# Reshaping a nanobody against ribosomal protein S11

The target was ribosomal protein S11, a component of the small ribosomal subunit, from red algae of the order Gelidiales.

Target sequence, possibly a single domain: MTNINYSKSLLLKVYFQPTNILFTLTFLEGSIVFWTSVGMWKIRGTKKLTLAAIEIALKAIFKKVAQLNCKFLHIELCGFNKNKKTITKLLKSGSTKIRSISDKTSNPHNGCRKKKSRRI

Starting nanobody: QLQLVESGGGLVQAGGSLRLSCTASGRPDVMGWFRQGPGKEREFVALIIIEFGIIYYADSVKGRFTISRDNAKNTLYLQMNSLKSEDTAVYYCAADNKPEVTLDEFKYWGKGTRVTVSS

A model of the two together, with the target as the first chain:
Amino acid sequence: MTNINYSKSLLLKVYFQPTNILFTLTFLEGSIVFWTSVGMWKIRGTKKLTLAAIEIALKAIFKKVAQLNCKFLHIELCGFNKNKKTITKLLKSGSTKIRSISDKTSNPHNGCRKKKSRRI
Amino acid sequence: QLQLVESGGGLVQAGGSLRLSCTASGRPDVMGWFRQGPGKEREFVALIIIEFGIIYYADSVKGRFTISRDNAKNTLYLQMNSLKSEDTAVYYCAADNKPEVTLDEFKYWGKGTRVTVSS
């Protein structure tokens, strides 16, 4: 087995919900490495996702991307939130080597177990 | 402080099934399963990011293991099907609720439950 260090490609998935936004960082083959949400950074006592909380969450993501010595970053967006355009702009302006951005909203992530039963 | 109690481990024949349970004393943001086989390092099995319902599996168990959660009982399950001898390990429940989480930095751990798969 060679010790040659190959450049890494990472996949950032952004899950939009009306009240929160989740970022998950995986290797390209799908192995999860890191995650954070904007809601984890919100100031207590406000229900709004602030620009400050969004920027803190994105800084955490880019810090981890830099720590992993990432060559290419692929981005998948899923869902809707009023901050989606702002987050997309901030992602593009970051100090990252973005290879692709795609919107998978019509094809949501299949890693979650679907709810099939009705409550009585 | 968050406590995790696993149960459901045991001896099972290859090809069989077993369900592990983990009950949490609090409200974590993420819960998951890890395992440590004889003479091996602890390895990731599966996790769920609870608010979003997002689930990840290790490649070695994908298609055979299913993670699920009972909110009323605050319990995480691992359904293990088509068990193989290489699935023999102590299975640990893990959880975290800090704003930045990596797979190797989970803060809270259970004591583990042993699973032995015989041929």

The site lay mostly on the target's β-strands, which presented Tyr15, Leu22, Phe34 and Trp35 alongside polar Gln17, Asn20 and Thr24. A target loop added Ile32, and a helix added Met40 and Trp41. Numbering is sequential along each chain, not by an antibody scheme, and every substitution was in the nanobody.

All structures and outcomes here are predictions from a structural model, and none was verified by experiment. Each candidate was built from and compared with the baseline, the best design up to that point.

## 1. Ile55Arg/Thr102Leu

Ile55Arg/Thr102Leu was predicted to bind much worse. Binder Thr102 had rested against target Phe34, while binder Ile55 had no consistent partner. The candidate could not be placed reliably, so the effects of added charge and added bulk could not be separated.

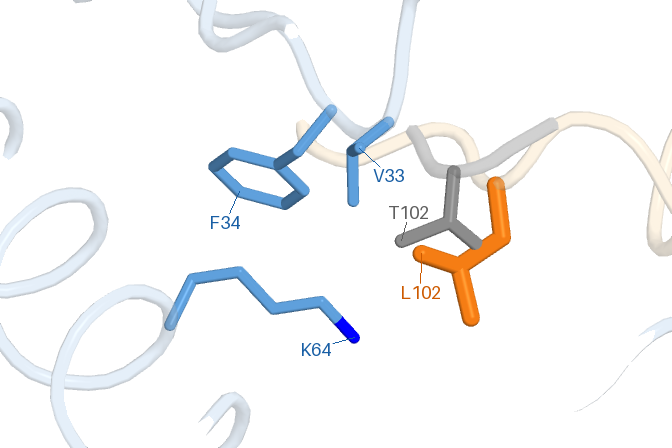
Thr102Leu, with the old side chain gray, the new one orange, and target Val33, Phe34 and Lys64 blue. These views use one predicted model apiece and draw its polar contacts as dashes; only those that persist from model to model count as bonds in the text.

## 2. Phe52Leu

With Phe52Leu, predicted affinity fell sharply. The phenylalanine had lain against target Tyr15, Gln17, Asn20, Ile21 and Leu22, and no dependable pose emerged without it. Leucine is also hydrophobic, so this patch probably needed the breadth of a flat ring.

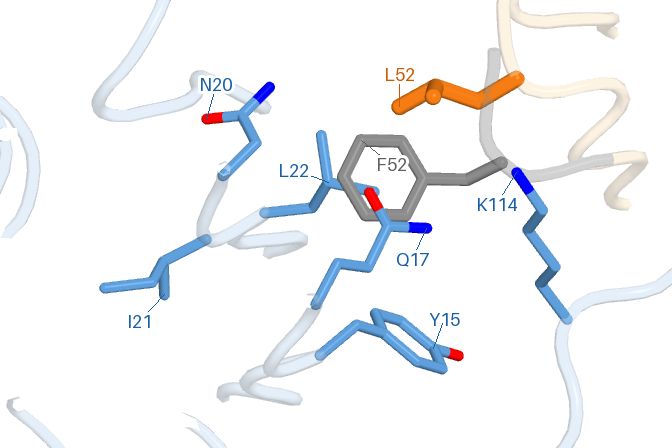
Phe52Leu among target Tyr15, Gln17, Asn20, Ile21 and Leu22.

## 3. Leu47His

Leu47His was strongly disfavored by the calculation. The framework leucine had touched target Trp35, whereas histidine left the binding mode uncertain. A polar imidazole was likely a poor fit among the hydrophobic side chains surrounding that tryptophan.

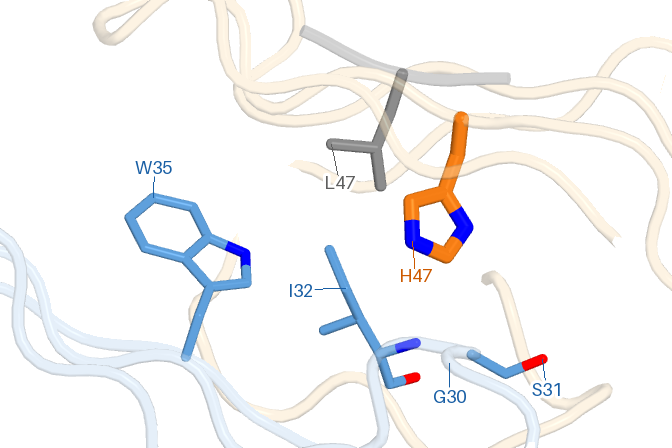
Leu47His near target Ile32 and Trp35.

## 4. Phe52Asn/Glu100Asp

Phe52Asn/Glu100Asp badly underperformed in silico. Asparagine replaced the ring beside target Tyr15 and Leu22, and aspartate shortened a side chain that had reached target Phe34 and Trp41. No reliable complex resulted. Given candidate 2, losing the ring may have been enough.

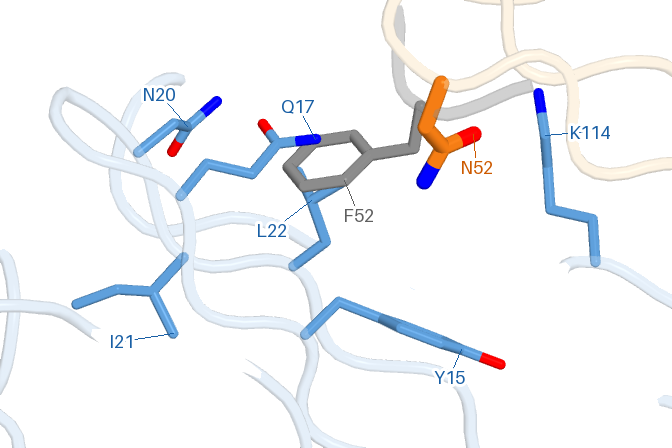
Phe52Asn beside target Tyr15, Gln17, Asn20, Ile21 and Leu22.

## 5. Ile49Val/Ile55Leu

Predicted affinity dropped steeply with Ile49Val/Ile55Leu. Binder Ile49 had bridged target Leu22 and Trp35, while position 55 had lacked a regular contact. The shorter valine may have left a gap, although the paired change and an uncertain pose made that tentative.

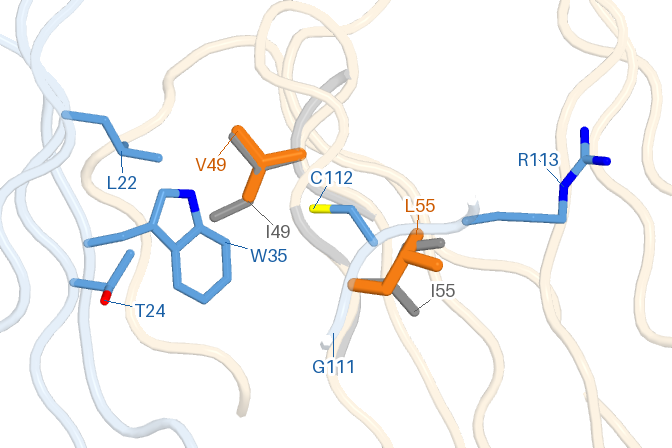
Ile49Val/Ile55Leu laid onto the baseline pose, with target residues including Leu22, Trp35 and Gly111.

## 6. Glu51Gly/Ile55Lys

Glu51Gly/Ile55Lys was predicted to bind better and became the baseline. In CDR2, the nanobody's second binding loop, Glu51 had hydrogen-bonded to target Asn20. Glycine instead bonded through its backbone to target Gln17, and the new lysine grazed target Asn110.

The pose shifted, and binder Phe44 lost touch with target Ile32. Glycine's small size and flexibility may have let the loop settle differently, but neither substitution was tested alone.

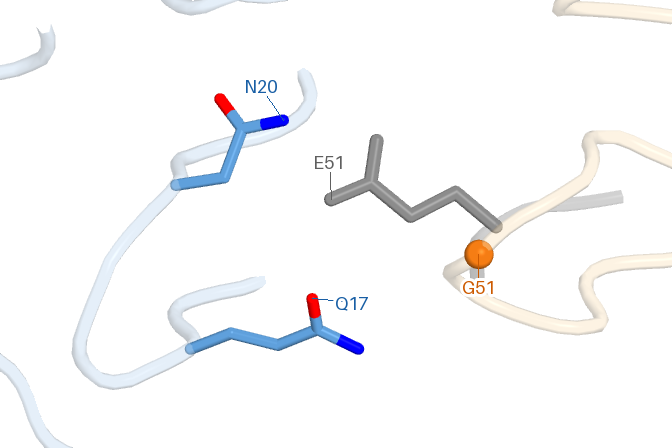
Glu51Gly with target Gln17 and Asn20.

## 7. Pro99Tyr

The calculation strongly disfavored Pro99Tyr, in the third binding loop, CDR3. Tyrosine kept proline's backbone hydrogen bond to target Thr36 and its contacts with target Met40 and Trp41. Binder Tyr56 even gained contact with target Thr24.

However, binder Val101 lost its backbone bond to target Trp35, and binder Glu100 and Thr102 parted from target Trp41 and Phe34, respectively. Proline's rigid ring probably held its neighbors in position.

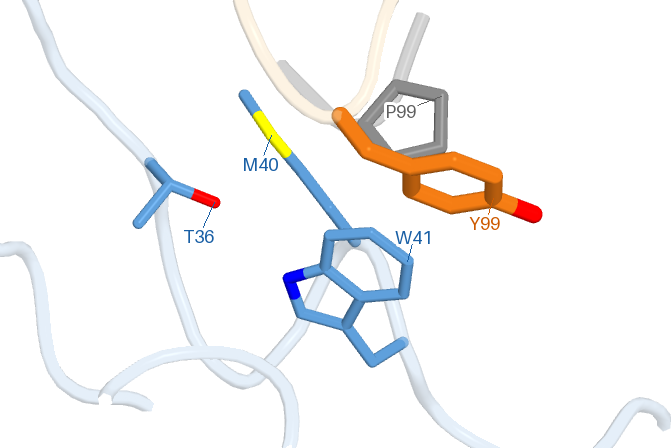
Pro99Tyr beside target Thr36, Met40 and Trp41.

## 8. Leu47Phe/Thr102Val

Leu47Phe/Thr102Val underperformed in silico by a wide margin. The original residues had met target Trp35 and Phe34, respectively, and the candidate found no convincing orientation. Phenylalanine may have crowded the tryptophan, or threonine's hydroxyl may have mattered, since valine has nearly the same shape.

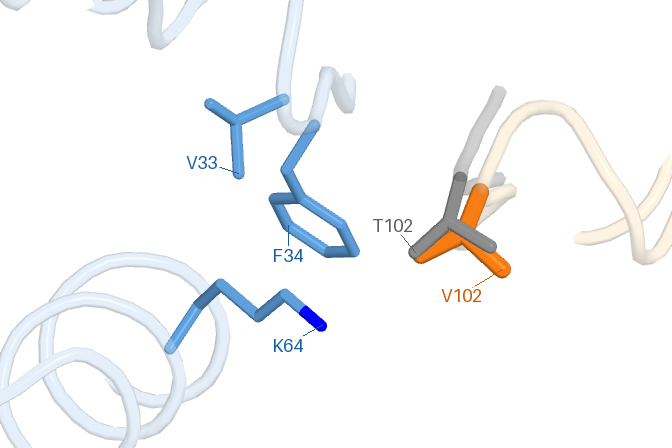
Thr102Val near target Val33, Phe34 and Lys64.

## 9. Asp29Arg/Asp96Asn

Asp29Arg/Asp96Asn was predicted to bind far worse. Arginine touched target Met40 as aspartate had, and binder position 96 still had no consistent partner, so the contacts did not explain the result. Both substitutions made the nanobody more positive, which may have suited this lysine-rich target poorly.

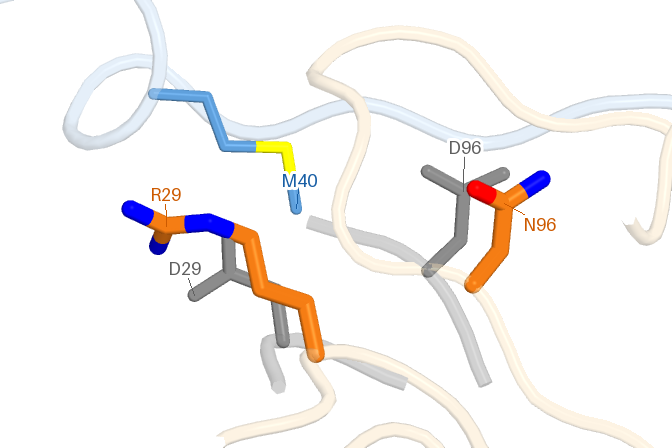
Asp29Arg/Asp96Asn with target Met40.

## 10. Ile49Leu/Glu100Met

With Ile49Leu/Glu100Met, predicted affinity fell substantially. Leucine retained the contacts with target Leu22 and Trp35. Methionine stayed on target Phe34 and Ala60 but exchanged target Trp41 for Thr36, Ile61 and Lys64.

Despite gains elsewhere, including a backbone bond to target Val33, binder Leu47 left target Trp35, and binder Phe52 left target Tyr15 and Ile21. The new contacts apparently could not make up for looser central packing.

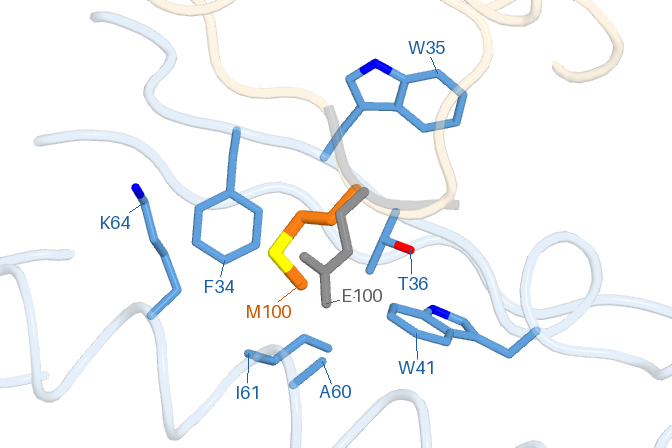
Glu100Met among target residues including Phe34, Trp41, Ala60, Ile61 and Lys64.

## 11. Ile54Val/Leu103Val

Ile54Val/Leu103Val outperformed the baseline in silico and was carried forward. Binder Val54 kept isoleucine's contacts with target Tyr15, Leu22 and Gly111. Where binder Leu103 had only brushed the surface, valine settled against target Ile32 and Val33, forming a backbone-to-backbone hydrogen bond with the latter.

Binder Phe44 regained target Ile32, and binder Tyr56 hydrogen-bonded to target Tyr15, although binder Glu100 left target Ala60 and binder Thr102 left target Phe34. Valine's preference for extended backbones may have helped CDR3 pair with the target strand, but the credit belonged to both substitutions jointly.

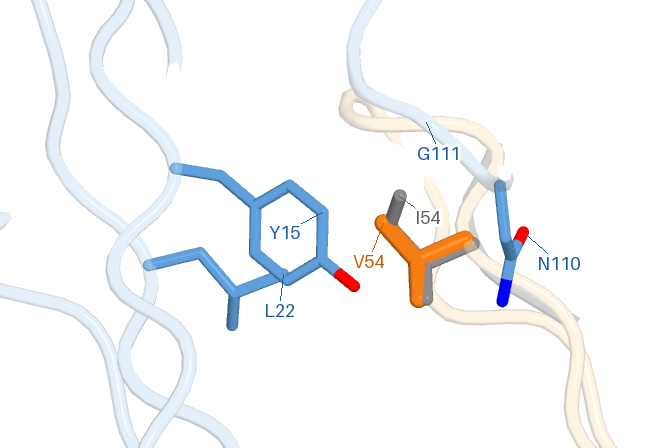
Ile54Val with target Tyr15, Leu22, Asn110 and Gly111.

## 12. Ile49Tyr/Val103Leu

Ile49Tyr/Val103Leu was heavily disfavored by the calculation. It put a bulky ring where isoleucine had met target Leu22 and Trp35, and removed the valine paired with target Val33. The pose became unreliable. Since earlier baselines had docked with leucine at 103, crowding by tyrosine seemed the likelier cause.

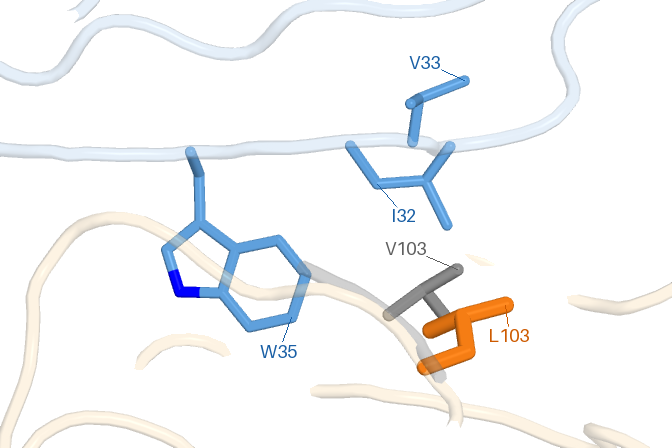
Val103Leu laid onto the baseline pose beside target Ile32, Val33 and Trp35.

## 13. Pro99Tyr

Pro99Tyr, now on the updated baseline, was again predicted to bind much worse. Its own contacts with target Thr36, Met40 and Trp41 survived, but binder Val103 detached from target Val33, and binder Tyr56 lost its bond to target Tyr15. These distant losses again suggested that proline shaped the loop.

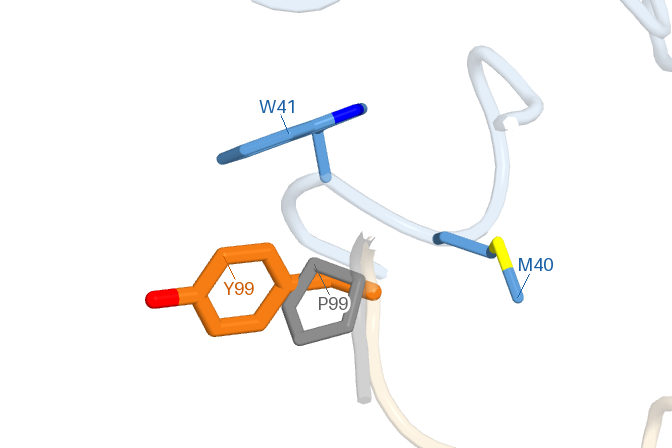
Pro99Tyr with target Met40 and Trp41.

## 14. Lys98Gly

Predicted affinity rose with Lys98Gly, which joined the baseline. The lysine had only skimmed target Met40, and glycine made no lasting contact itself. However, binder Asp29 gained a salt bridge to target Lys42, and binder Asn97 gained a backbone hydrogen bond to the same residue, while binder Pro99 left target Met40.

Removing a long, positive side chain plausibly let the target's lysine approach, perhaps helped by a more flexible backbone.

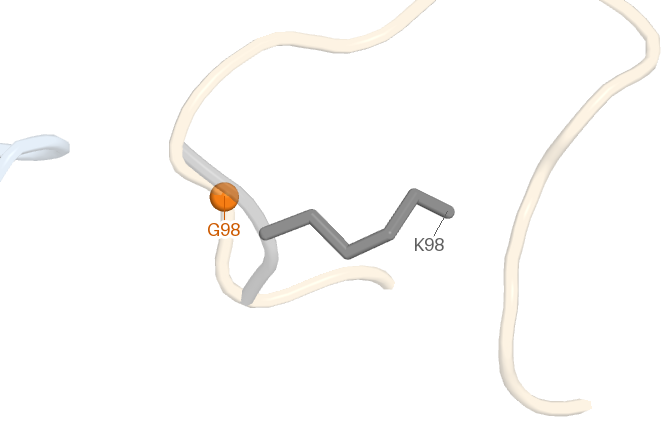
Lys98Gly, with no target residue close enough to be drawn.

## 15. Val30Ile/Val54His

Val30Ile/Val54His greatly underperformed in silico. Binder Val30 had contacted target Trp35, and binder Val54 had contacted target Tyr15 and Leu22. No trustworthy placement emerged. Either extra bulk beside the tryptophan or a polar ring on a hydrophobic patch could have been responsible.

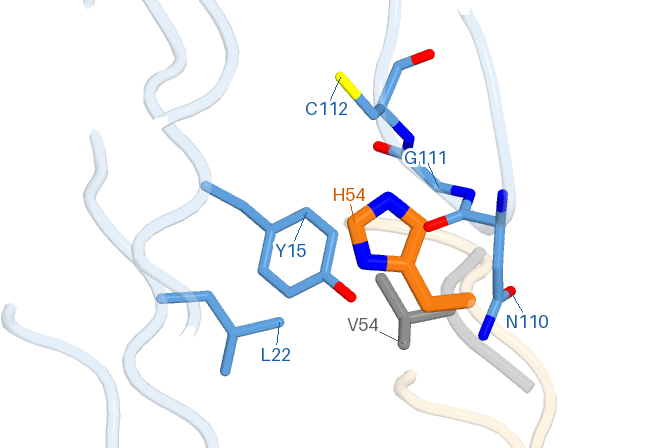
Val54His laid onto the baseline pose near target Tyr15, Leu22 and Gly111.

## 16. Phe106Trp

Phe106Trp lowered predicted affinity sharply. The larger ring still met target Trp35, but both links to target Lys42 disappeared, and binder Val103 left target Ile32. Binder Glu100 regained target Ala60. Accommodating the indole probably disturbed the surrounding interface.

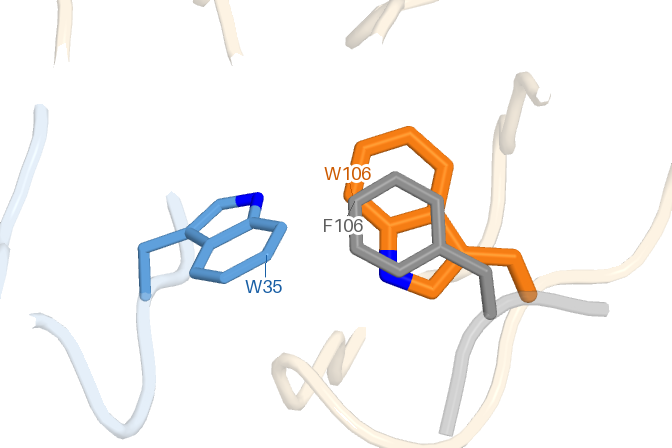
Phe106Trp against target Trp35.

## The final design and what this target wants

Candidate 14 was the overall best, carrying Glu51Gly/Ile54Val/Ile55Lys/Lys98Gly/Leu103Val. It was predicted to bind far better than the starting nanobody, with a confidently modelled interface.

Final sequence: QLQLVESGGGLVQAGGSLRLSCTASGRPDVMGWFRQGPGKEREFVALIIIGFGVKYYADSVKGRFTISRDNAKNTLYLQMNSLKSEDTAVYYCAADNGPEVTVDEFKYWGKGTRVTVSS

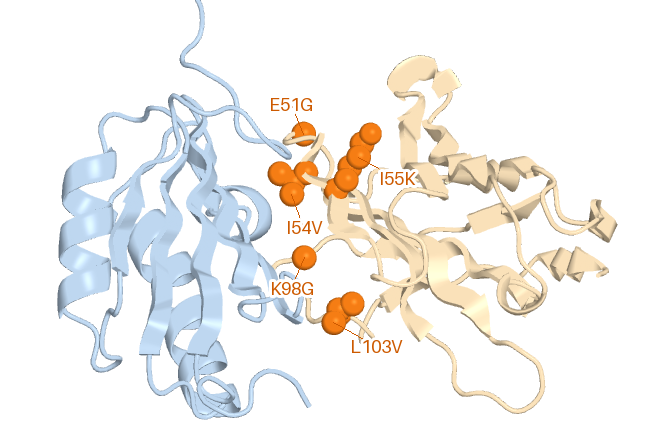
The final complex, with the target pale blue, the binder pale orange and side chains that differ from the start as orange spheres.

The predictions favored a closely fitted hydrophobic cradle around target Trp35, made of binder Val30, Leu47, Ile49, Val101 and Phe106. Over target Tyr15 and Leu22, they favored an aromatic ring at binder position 52 and a compact aliphatic side chain at 54, with binder Tyr56 hydrogen-bonding to target Tyr15 and Thr24.

Backbone shape also appeared to matter. The favored nanobody had rigid Pro99, valines at 101 and 103 pairing with the target strand, and glycines at 51 and 98. Its acidic Asp29 met target Lys42, and its Lys55 made a backbone hydrogen bond to target Asn110.

The calculation argued most directly against losing the binder's ring at 52, replacing its proline at 99 with tyrosine, putting histidine at 47 or enlarging 106. Changes at binder positions 29, 30, 49, 100 and 102 were also disfavored, though only tested in pairs. Even modest changes in side-chain shape could carry a large predicted cost on this surface.